User: How does this nanobody sit on its target, a DRBM domain-containing protein from Fistulina hepatica ATCC 64428?

Target: MNNQHIDGSVRLNNYLQAKNRLNALNYEQYMEGPRNAPTWTVRVKIDGVVLGSASGRQIHIARDLAANQALETLIQAWGY

Starting nanobody: EVQLVESGGGLVQAGGSLRLSCVASGIDVNKNIMAWYRQPPGNERDWVATIFRSLTNYADSVKGRFTVSRDNAKNTLYLQMNSLEPEDTATYYCWDLDDRIWGQGTLVTVSS

The two are predicted to dock like this:
């Protein structure tokens, strides 16, 4: 079964590279909640602007989800 | 040529409110990813808020106090700033992420 969210950060990287904007990409990540069960939040920034955000128990899943959100927004604004 | 012109800055007492405007030409503010940034004296520019169609996001430091909006008929972006604090003192800039274009900025000074 394909999990398209697992490749979100790779898809975003490839998209930005094709647009010659990869150097604008930055990830911000932090954890909250109880120390024995923290929640990770990942934010995707383009030129410092937050375009995607997701939270979860697994940081890499949160990162891929945040990247997919940013990618969807960028495609709507900049096209394929 | 894309041009962004901010206005509405000024001196305000802590606890007060201001509304900043950013008039755009050469783009449609509804079609581009637009943002507000601010540059406190002697510091780097910090992201404040983003608007793209129905998407709005805010920096943690301004959530609940600042609201970004737009008027498509006037091709204008707004930043409503409430409950202002001295640390909100900065030059505020409109930013067009799609074209990487800044406005000239408008100074906001919040006195205690």

Advisor: All structures and binding outcomes here are computed, not measured. Numbering is sequential along each chain, without an antibody scheme.

The binder's framework residues Tyr37, Trp47 and Thr50 gather around Val49 on a target strand. Ile33 in CDR1 and Phe52 and Leu55 in CDR2 meet the target helix bearing Thr73 and Ala77. CDR3 faces target Arg21, Asp47 and Trp78.

User: Binder Leu97 rests against target Ile46 and Asp47, and its backbone hydrogen-bonds to Arg21. Is predicted binding worse or better with L97D?

Advisor: Far worse. The mutant has no reliable pose, perhaps because a short carboxylate sacrifices packing and sits too near target Asp47.

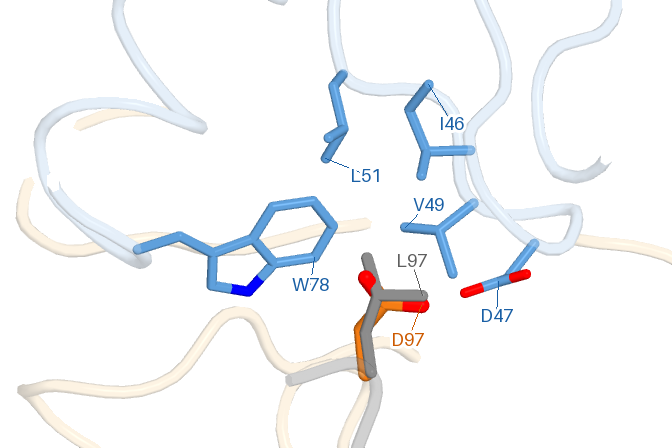
L97D, with the old side chain gray, the new one orange, and target residues including Ile46 and Asp47 blue. These views use one predicted model apiece and draw its polar contacts as dashes; the discussion ignores those that don't recur across predictions.

User: How does L97E, at that same leucine, fare against the baseline?

Advisor: It fares better in the prediction and becomes the baseline. Glu97 keeps leucine's contacts and adds a salt bridge to target Arg21. One carbon longer than aspartate, it probably reaches that positive charge well enough to offset repulsion from target Asp47.

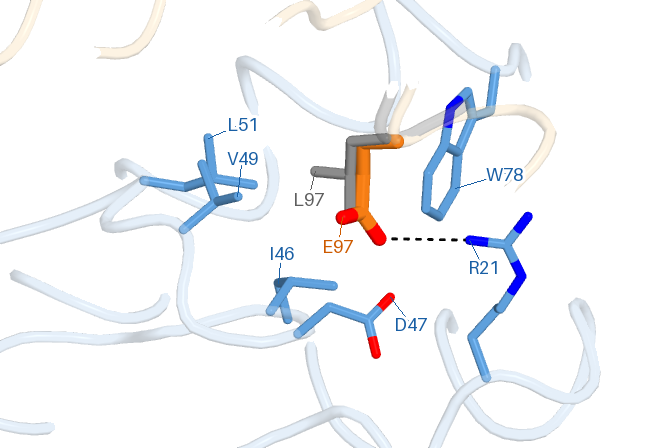
L97E beside target Arg21, Ile46 and Asp47.

User: Binder Thr50 touches target Val49, while binder Arg100 lies against target Arg21 and salt-bridges Asp47. Before I order T50M with R100L, does the pair hurt binding?

Advisor: No, it is predicted to help, and both substitutions carry forward. Met50 still touches target Val49. Leu100 stays against target Arg21, shedding both the charge repulsion and the salt bridge. Binder Asn57 gains packing with target Val50, while binder Trp95 loses target Asp47. This mutant alone cannot apportion the credit.

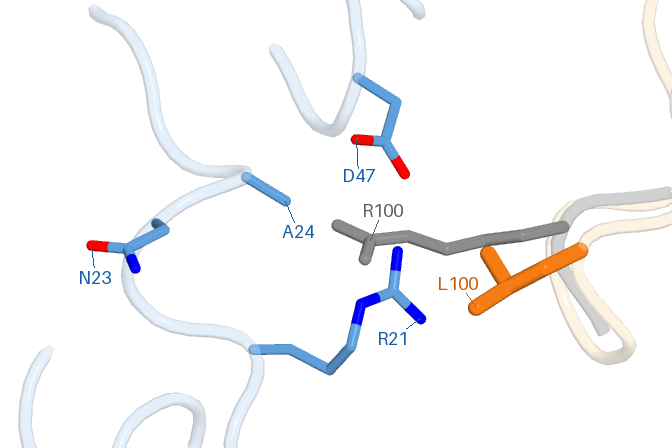
R100L near target Arg21 and Asp47.

User: Binder Asp98 touches and hydrogen-bonds to target Trp78. Does D98N weaken binding?

Advisor: No, predicted binding looks about the same, and the baseline keeps Asp98. Asn98 preserves both contacts and adds a hydrogen bond to the backbone of target Ala77, so the charge seems dispensable.

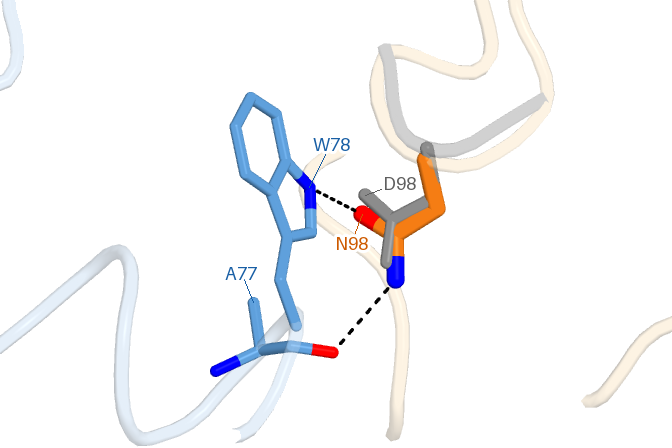
D98N beside target Ala77 and Trp78.

User: Binder Ile33 contacts target Leu51 and Ala77, and binder Glu97 pairs with target Arg21. Would a mutant with I33Y and E97M bind less well than the baseline?

Advisor: Yes, far less well by prediction, with no dependable pose. Tyrosine may crowd the site, and methionine cannot form the salt bridge, but their effects are not separated.

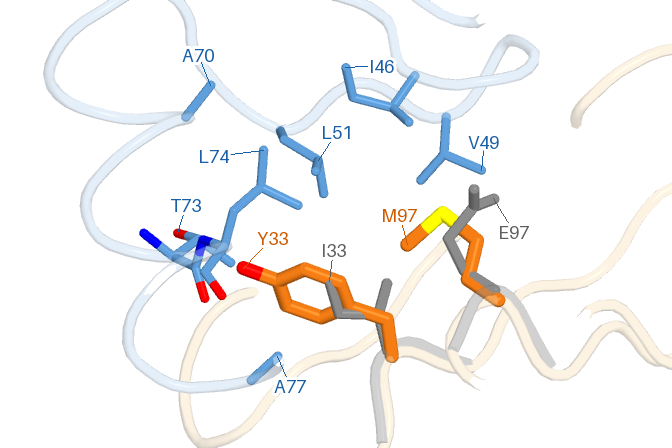
I33Y and E97M overlaid on the earlier pose, near target Ile46, Leu51 and Ala77.

User: Binder Leu100 leans on target Arg21. Is binding worse or better with the reversion L100R?

Advisor: Better, as modelled, making the baseline the starting design plus T50M and L97E. Arg100 regains its salt bridge to target Asp47, apparently outweighing repulsion from Arg21. Binder Trp95 touches target Asp47 again, while binder Asn57 loses its extra packing. The earlier gain therefore traces to T50M, perhaps because methionine fits more snugly against target Val49.

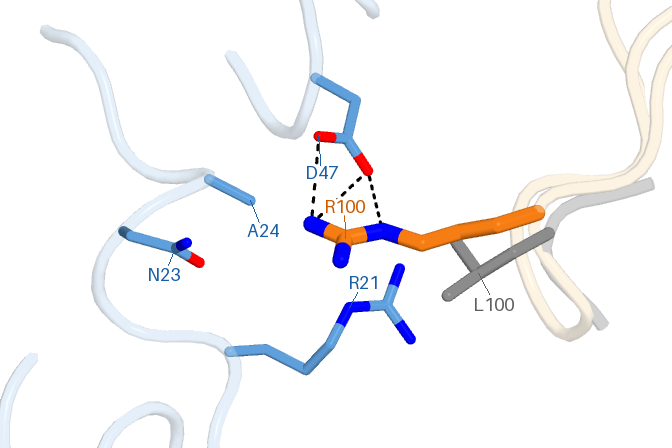
L100R near target Arg21 and Asp47.

User: Binder Met50 meets target Val49, and binder Asp98 bonds to target Trp78. How does M50I with D98Y fare?

Advisor: It fares far worse computationally. Ile50 adds contact with target Leu51. Tyr98 gains a backbone hydrogen bond to target Arg21 but loses the bond to Trp78. Elsewhere, binder Glu97 gains target Trp78, while binder Ile33, Asn57 and Trp95 lose contacts with target Leu51, Val50 and Asp47, respectively. Together, the new shapes may shift the whole interface.

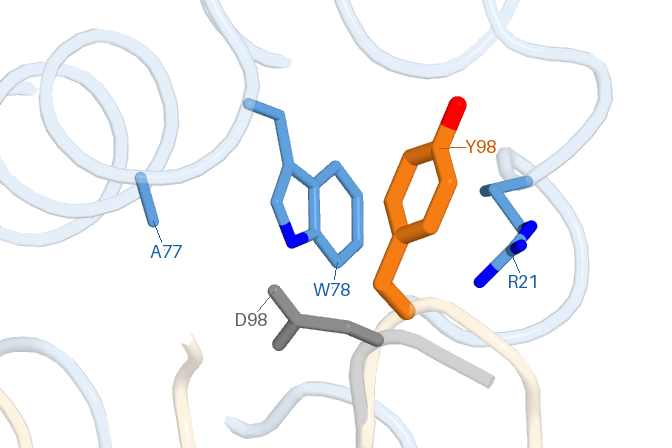
D98Y among target Arg21, Ala77 and Trp78.

User: Binder Ile33 nestles against target Leu51 and Ala77. Before I order I33S, does it hurt binding?

Advisor: Yes, predicted binding suffers greatly, and no convincing pose emerges. Serine is probably too small and polar for this hydrophobic patch.

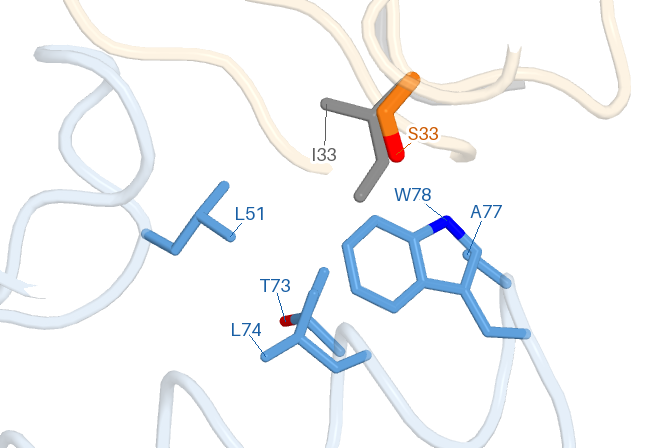
I33S overlaid on the earlier pose, near target Leu51, Thr73 and Ala77.

User: Binder Asp98 has that hydrogen bond to target Trp78. Does D98E weaken binding?

Advisor: Yes, it is predicted to. Glu98 still touches target Trp78 and gains a backbone bond to Arg21, but the Trp78 hydrogen bond disappears. Since asparagine is tolerated, length seems to matter more than charge.

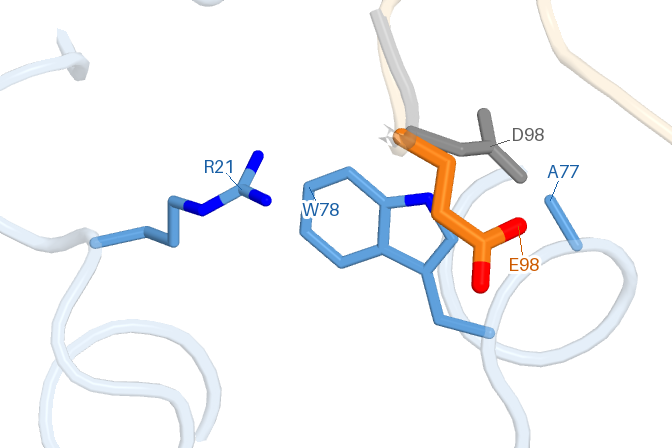
D98E among target Arg21, Ala77 and Trp78.

User: Binder Arg53 only grazes target Gln76. Would the R53V mutant bind less well?

Advisor: Yes, less well in the model. Val53 makes the same marginal contact, so the contacts do not explain the loss.

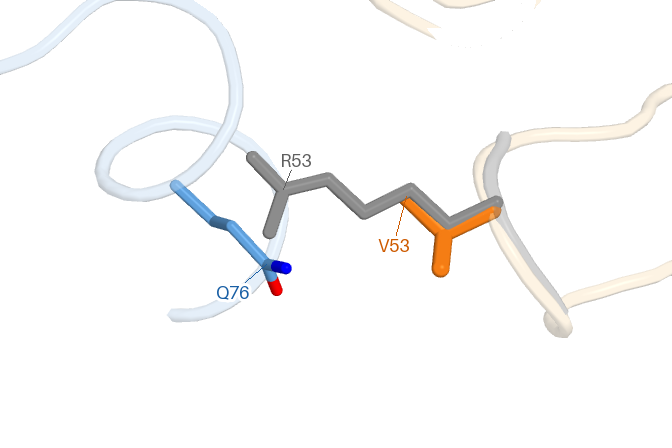
R53V beside target Gln76.

User: Binder Met50 sits against target Val49. Is binding worse or better with M50L?

Advisor: Worse, by prediction. Leu50 keeps target Val49 and adds Leu51, so lost contacts are not the explanation. Unbranched, flexible methionine may settle more easily against this strand.

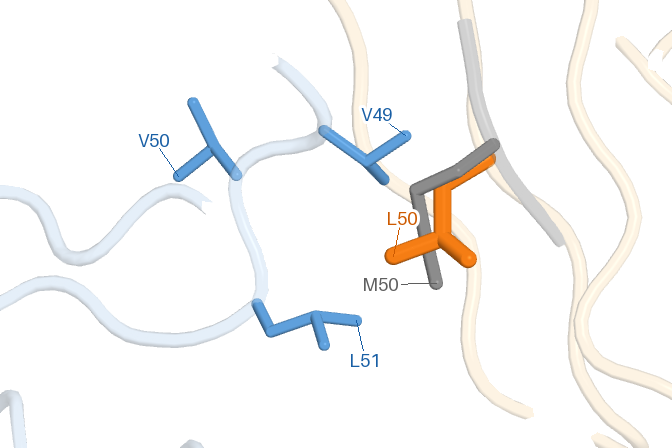
M50L along target Val49, Val50 and Leu51.

User: Binder Arg100 touches target Arg21 and pairs with Asp47. How does R100K fare against the baseline?

Advisor: It fares far worse in the prediction, with no trustworthy pose. Positive charge alone seems insufficient; arginine's reach and flat, hydrogen-bonding tip may be what suits target Asp47.

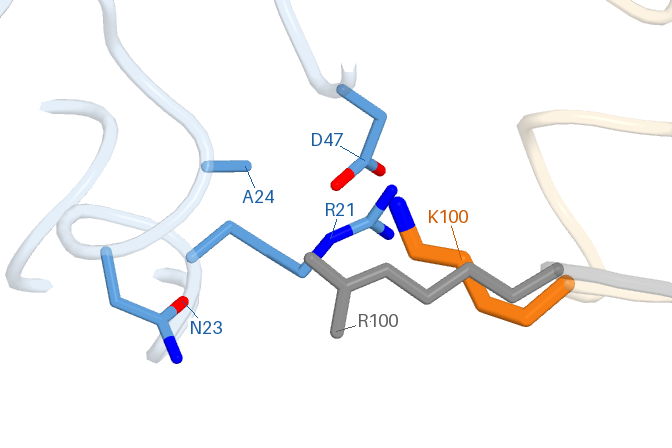
R100K overlaid on the earlier pose, near target Arg21 and Asp47.

User: Before I order I33N, replacing the binder isoleucine against target Leu51 and Ala77, does it hurt binding?

Advisor: Yes, computed binding suffers badly, and the pose is uncertain. Asparagine is close to isoleucine in size, which suggests that this patch needs nonpolar character as well as bulk.

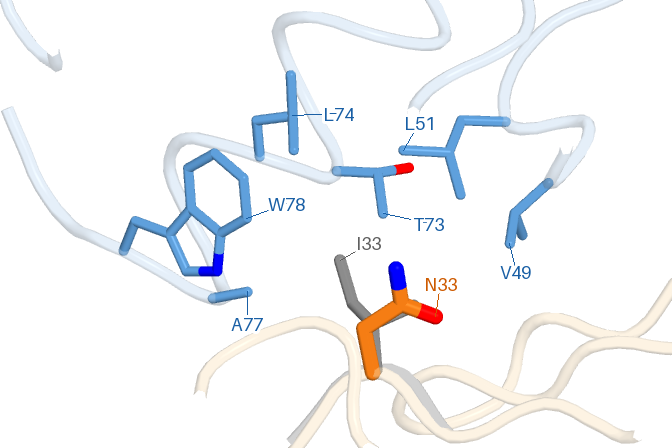
I33N overlaid on the earlier pose, near target Leu51, Leu74 and Ala77.

User: Does R100D, at the binder arginine paired with target Asp47, weaken binding?

Advisor: Yes, severely in the model, which finds no reliable pose. Aspartate could in principle attract target Arg21, but it probably turns the Asp47 salt bridge into repulsion.

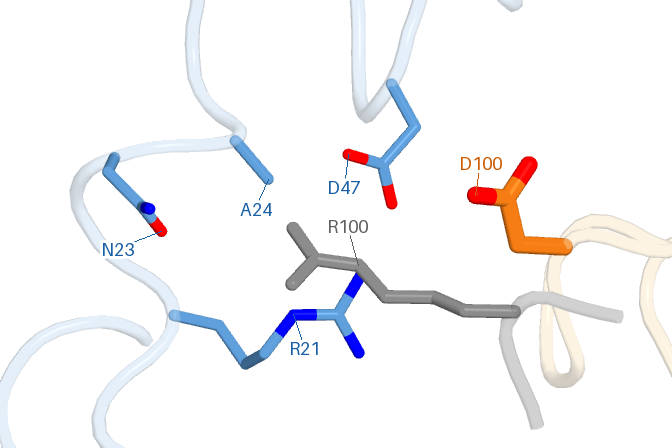
R100D near target Arg21 and Asp47.

User: Binder Glu97 salt-bridges target Arg21 and touches Asp47. Would the E97V mutant bind less well?

Advisor: Yes, it is expected to bind less well. Val97 keeps only the backbone hydrogen bond to target Arg21. Short and uncharged, it loses both the salt bridge and the packing, which likely explains the decline.

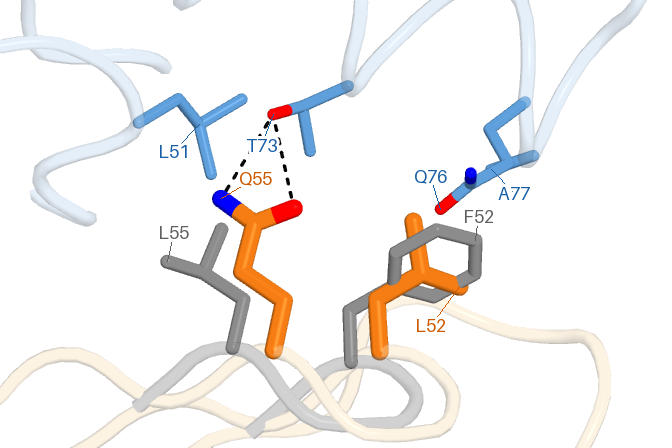
F52L and L55Q near target Thr73, Gln76 and Ala77.

User: In sequence, the double mutant F52L with L55Q comes just before E97V, from the same baseline. Binder Phe52 covers target Thr73, Gln76 and Ala77, and binder Leu55 touches Thr73. Is binding worse or better with this pair?

Advisor: Worse, as predicted. Both positions keep their partners, and Gln55 adds a hydrogen bond to target Thr73. Reduced hydrophobic coverage of the helix may be responsible, though neither substitution is isolated.

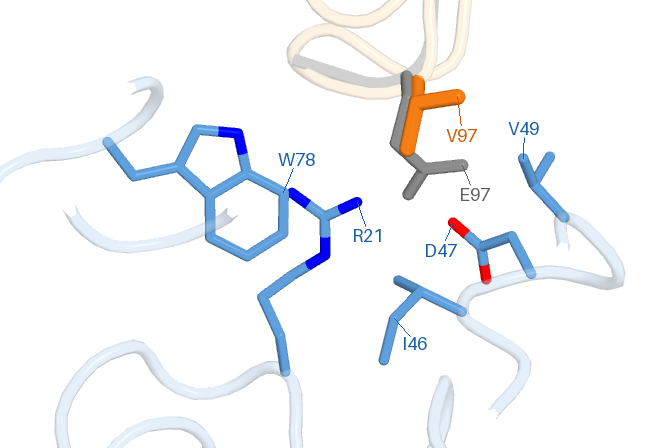
E97V beside target Arg21, Ile46 and Asp47.

User: Binder Arg100 spans target Arg21 and Asp47. How does R100Y fare against the baseline?

Advisor: It fares far worse in the model. Tyr100 touches target Arg21 and hydrogen-bonds to Asp47, but the salt bridge goes, as does binder Trp95's contact with that aspartate. A neutral hydrogen bond from a rigid ring seems a poor replacement.

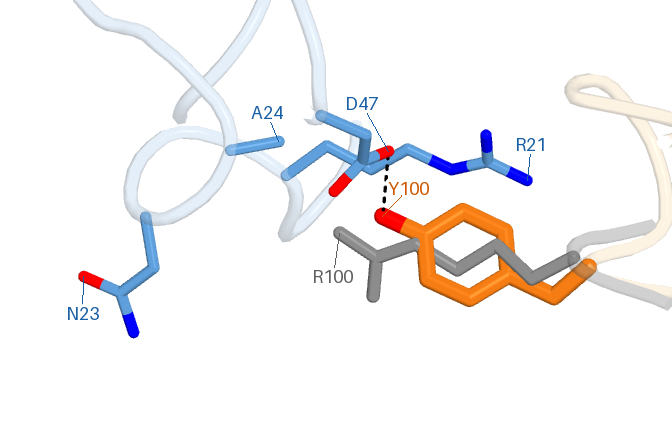
R100Y near target Arg21 and Asp47.

User: Which design comes out best, and what does this target want?

Advisor: The best carries T50M and L97E. It has a confidently modelled interface and is predicted to bind far better than the start.

Final nanobody: EVQLVESGGGLVQAGGSLRLSCVASGIDVNKNIMAWYRQPPGNERDWVAMIFRSLTNYADSVKGRFTVSRDNAKNTLYLQMNSLEPEDTATYYCWDEDDRIWGQGTLVTVSS

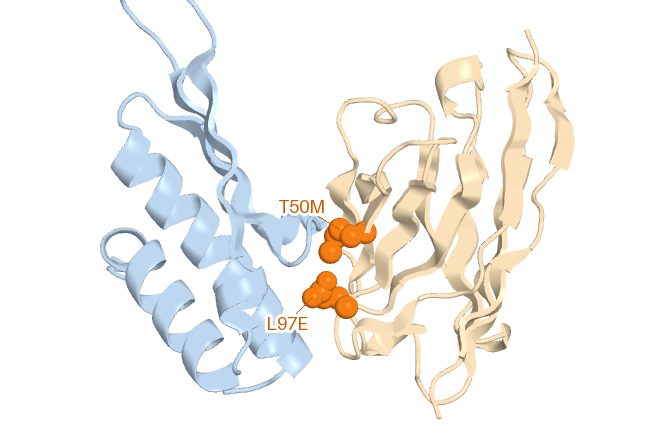
The final complex, with the target pale blue, the binder pale orange, and the T50M and L97E side chains as orange spheres.

The predictions favor hydrophobic binder residues against the target's strand and helix: Ile33 on Leu51 and Ala77, flexible Met50 on Val49, and Phe52 with Leu55 around Thr73. In CDR3 they favor precisely sized polar residues: Glu97 for target Arg21, Arg100 for target Asp47, and aspartate or asparagine at 98 for target Trp78. Binder Arg53 is also preferred to valine, for unclear reasons. Binder Tyr37, Trp47, Asn57, Asp60 and Trp95 make supporting contacts but are untested.

The predictions disfavor polar residues at binder position 33, leucine at 50, short side chains at 97, longer ones at 98, and every replacement tried for Arg100. Matching charge is not enough here, since even conservative substitutions can cost predicted binding when they change reach or shape.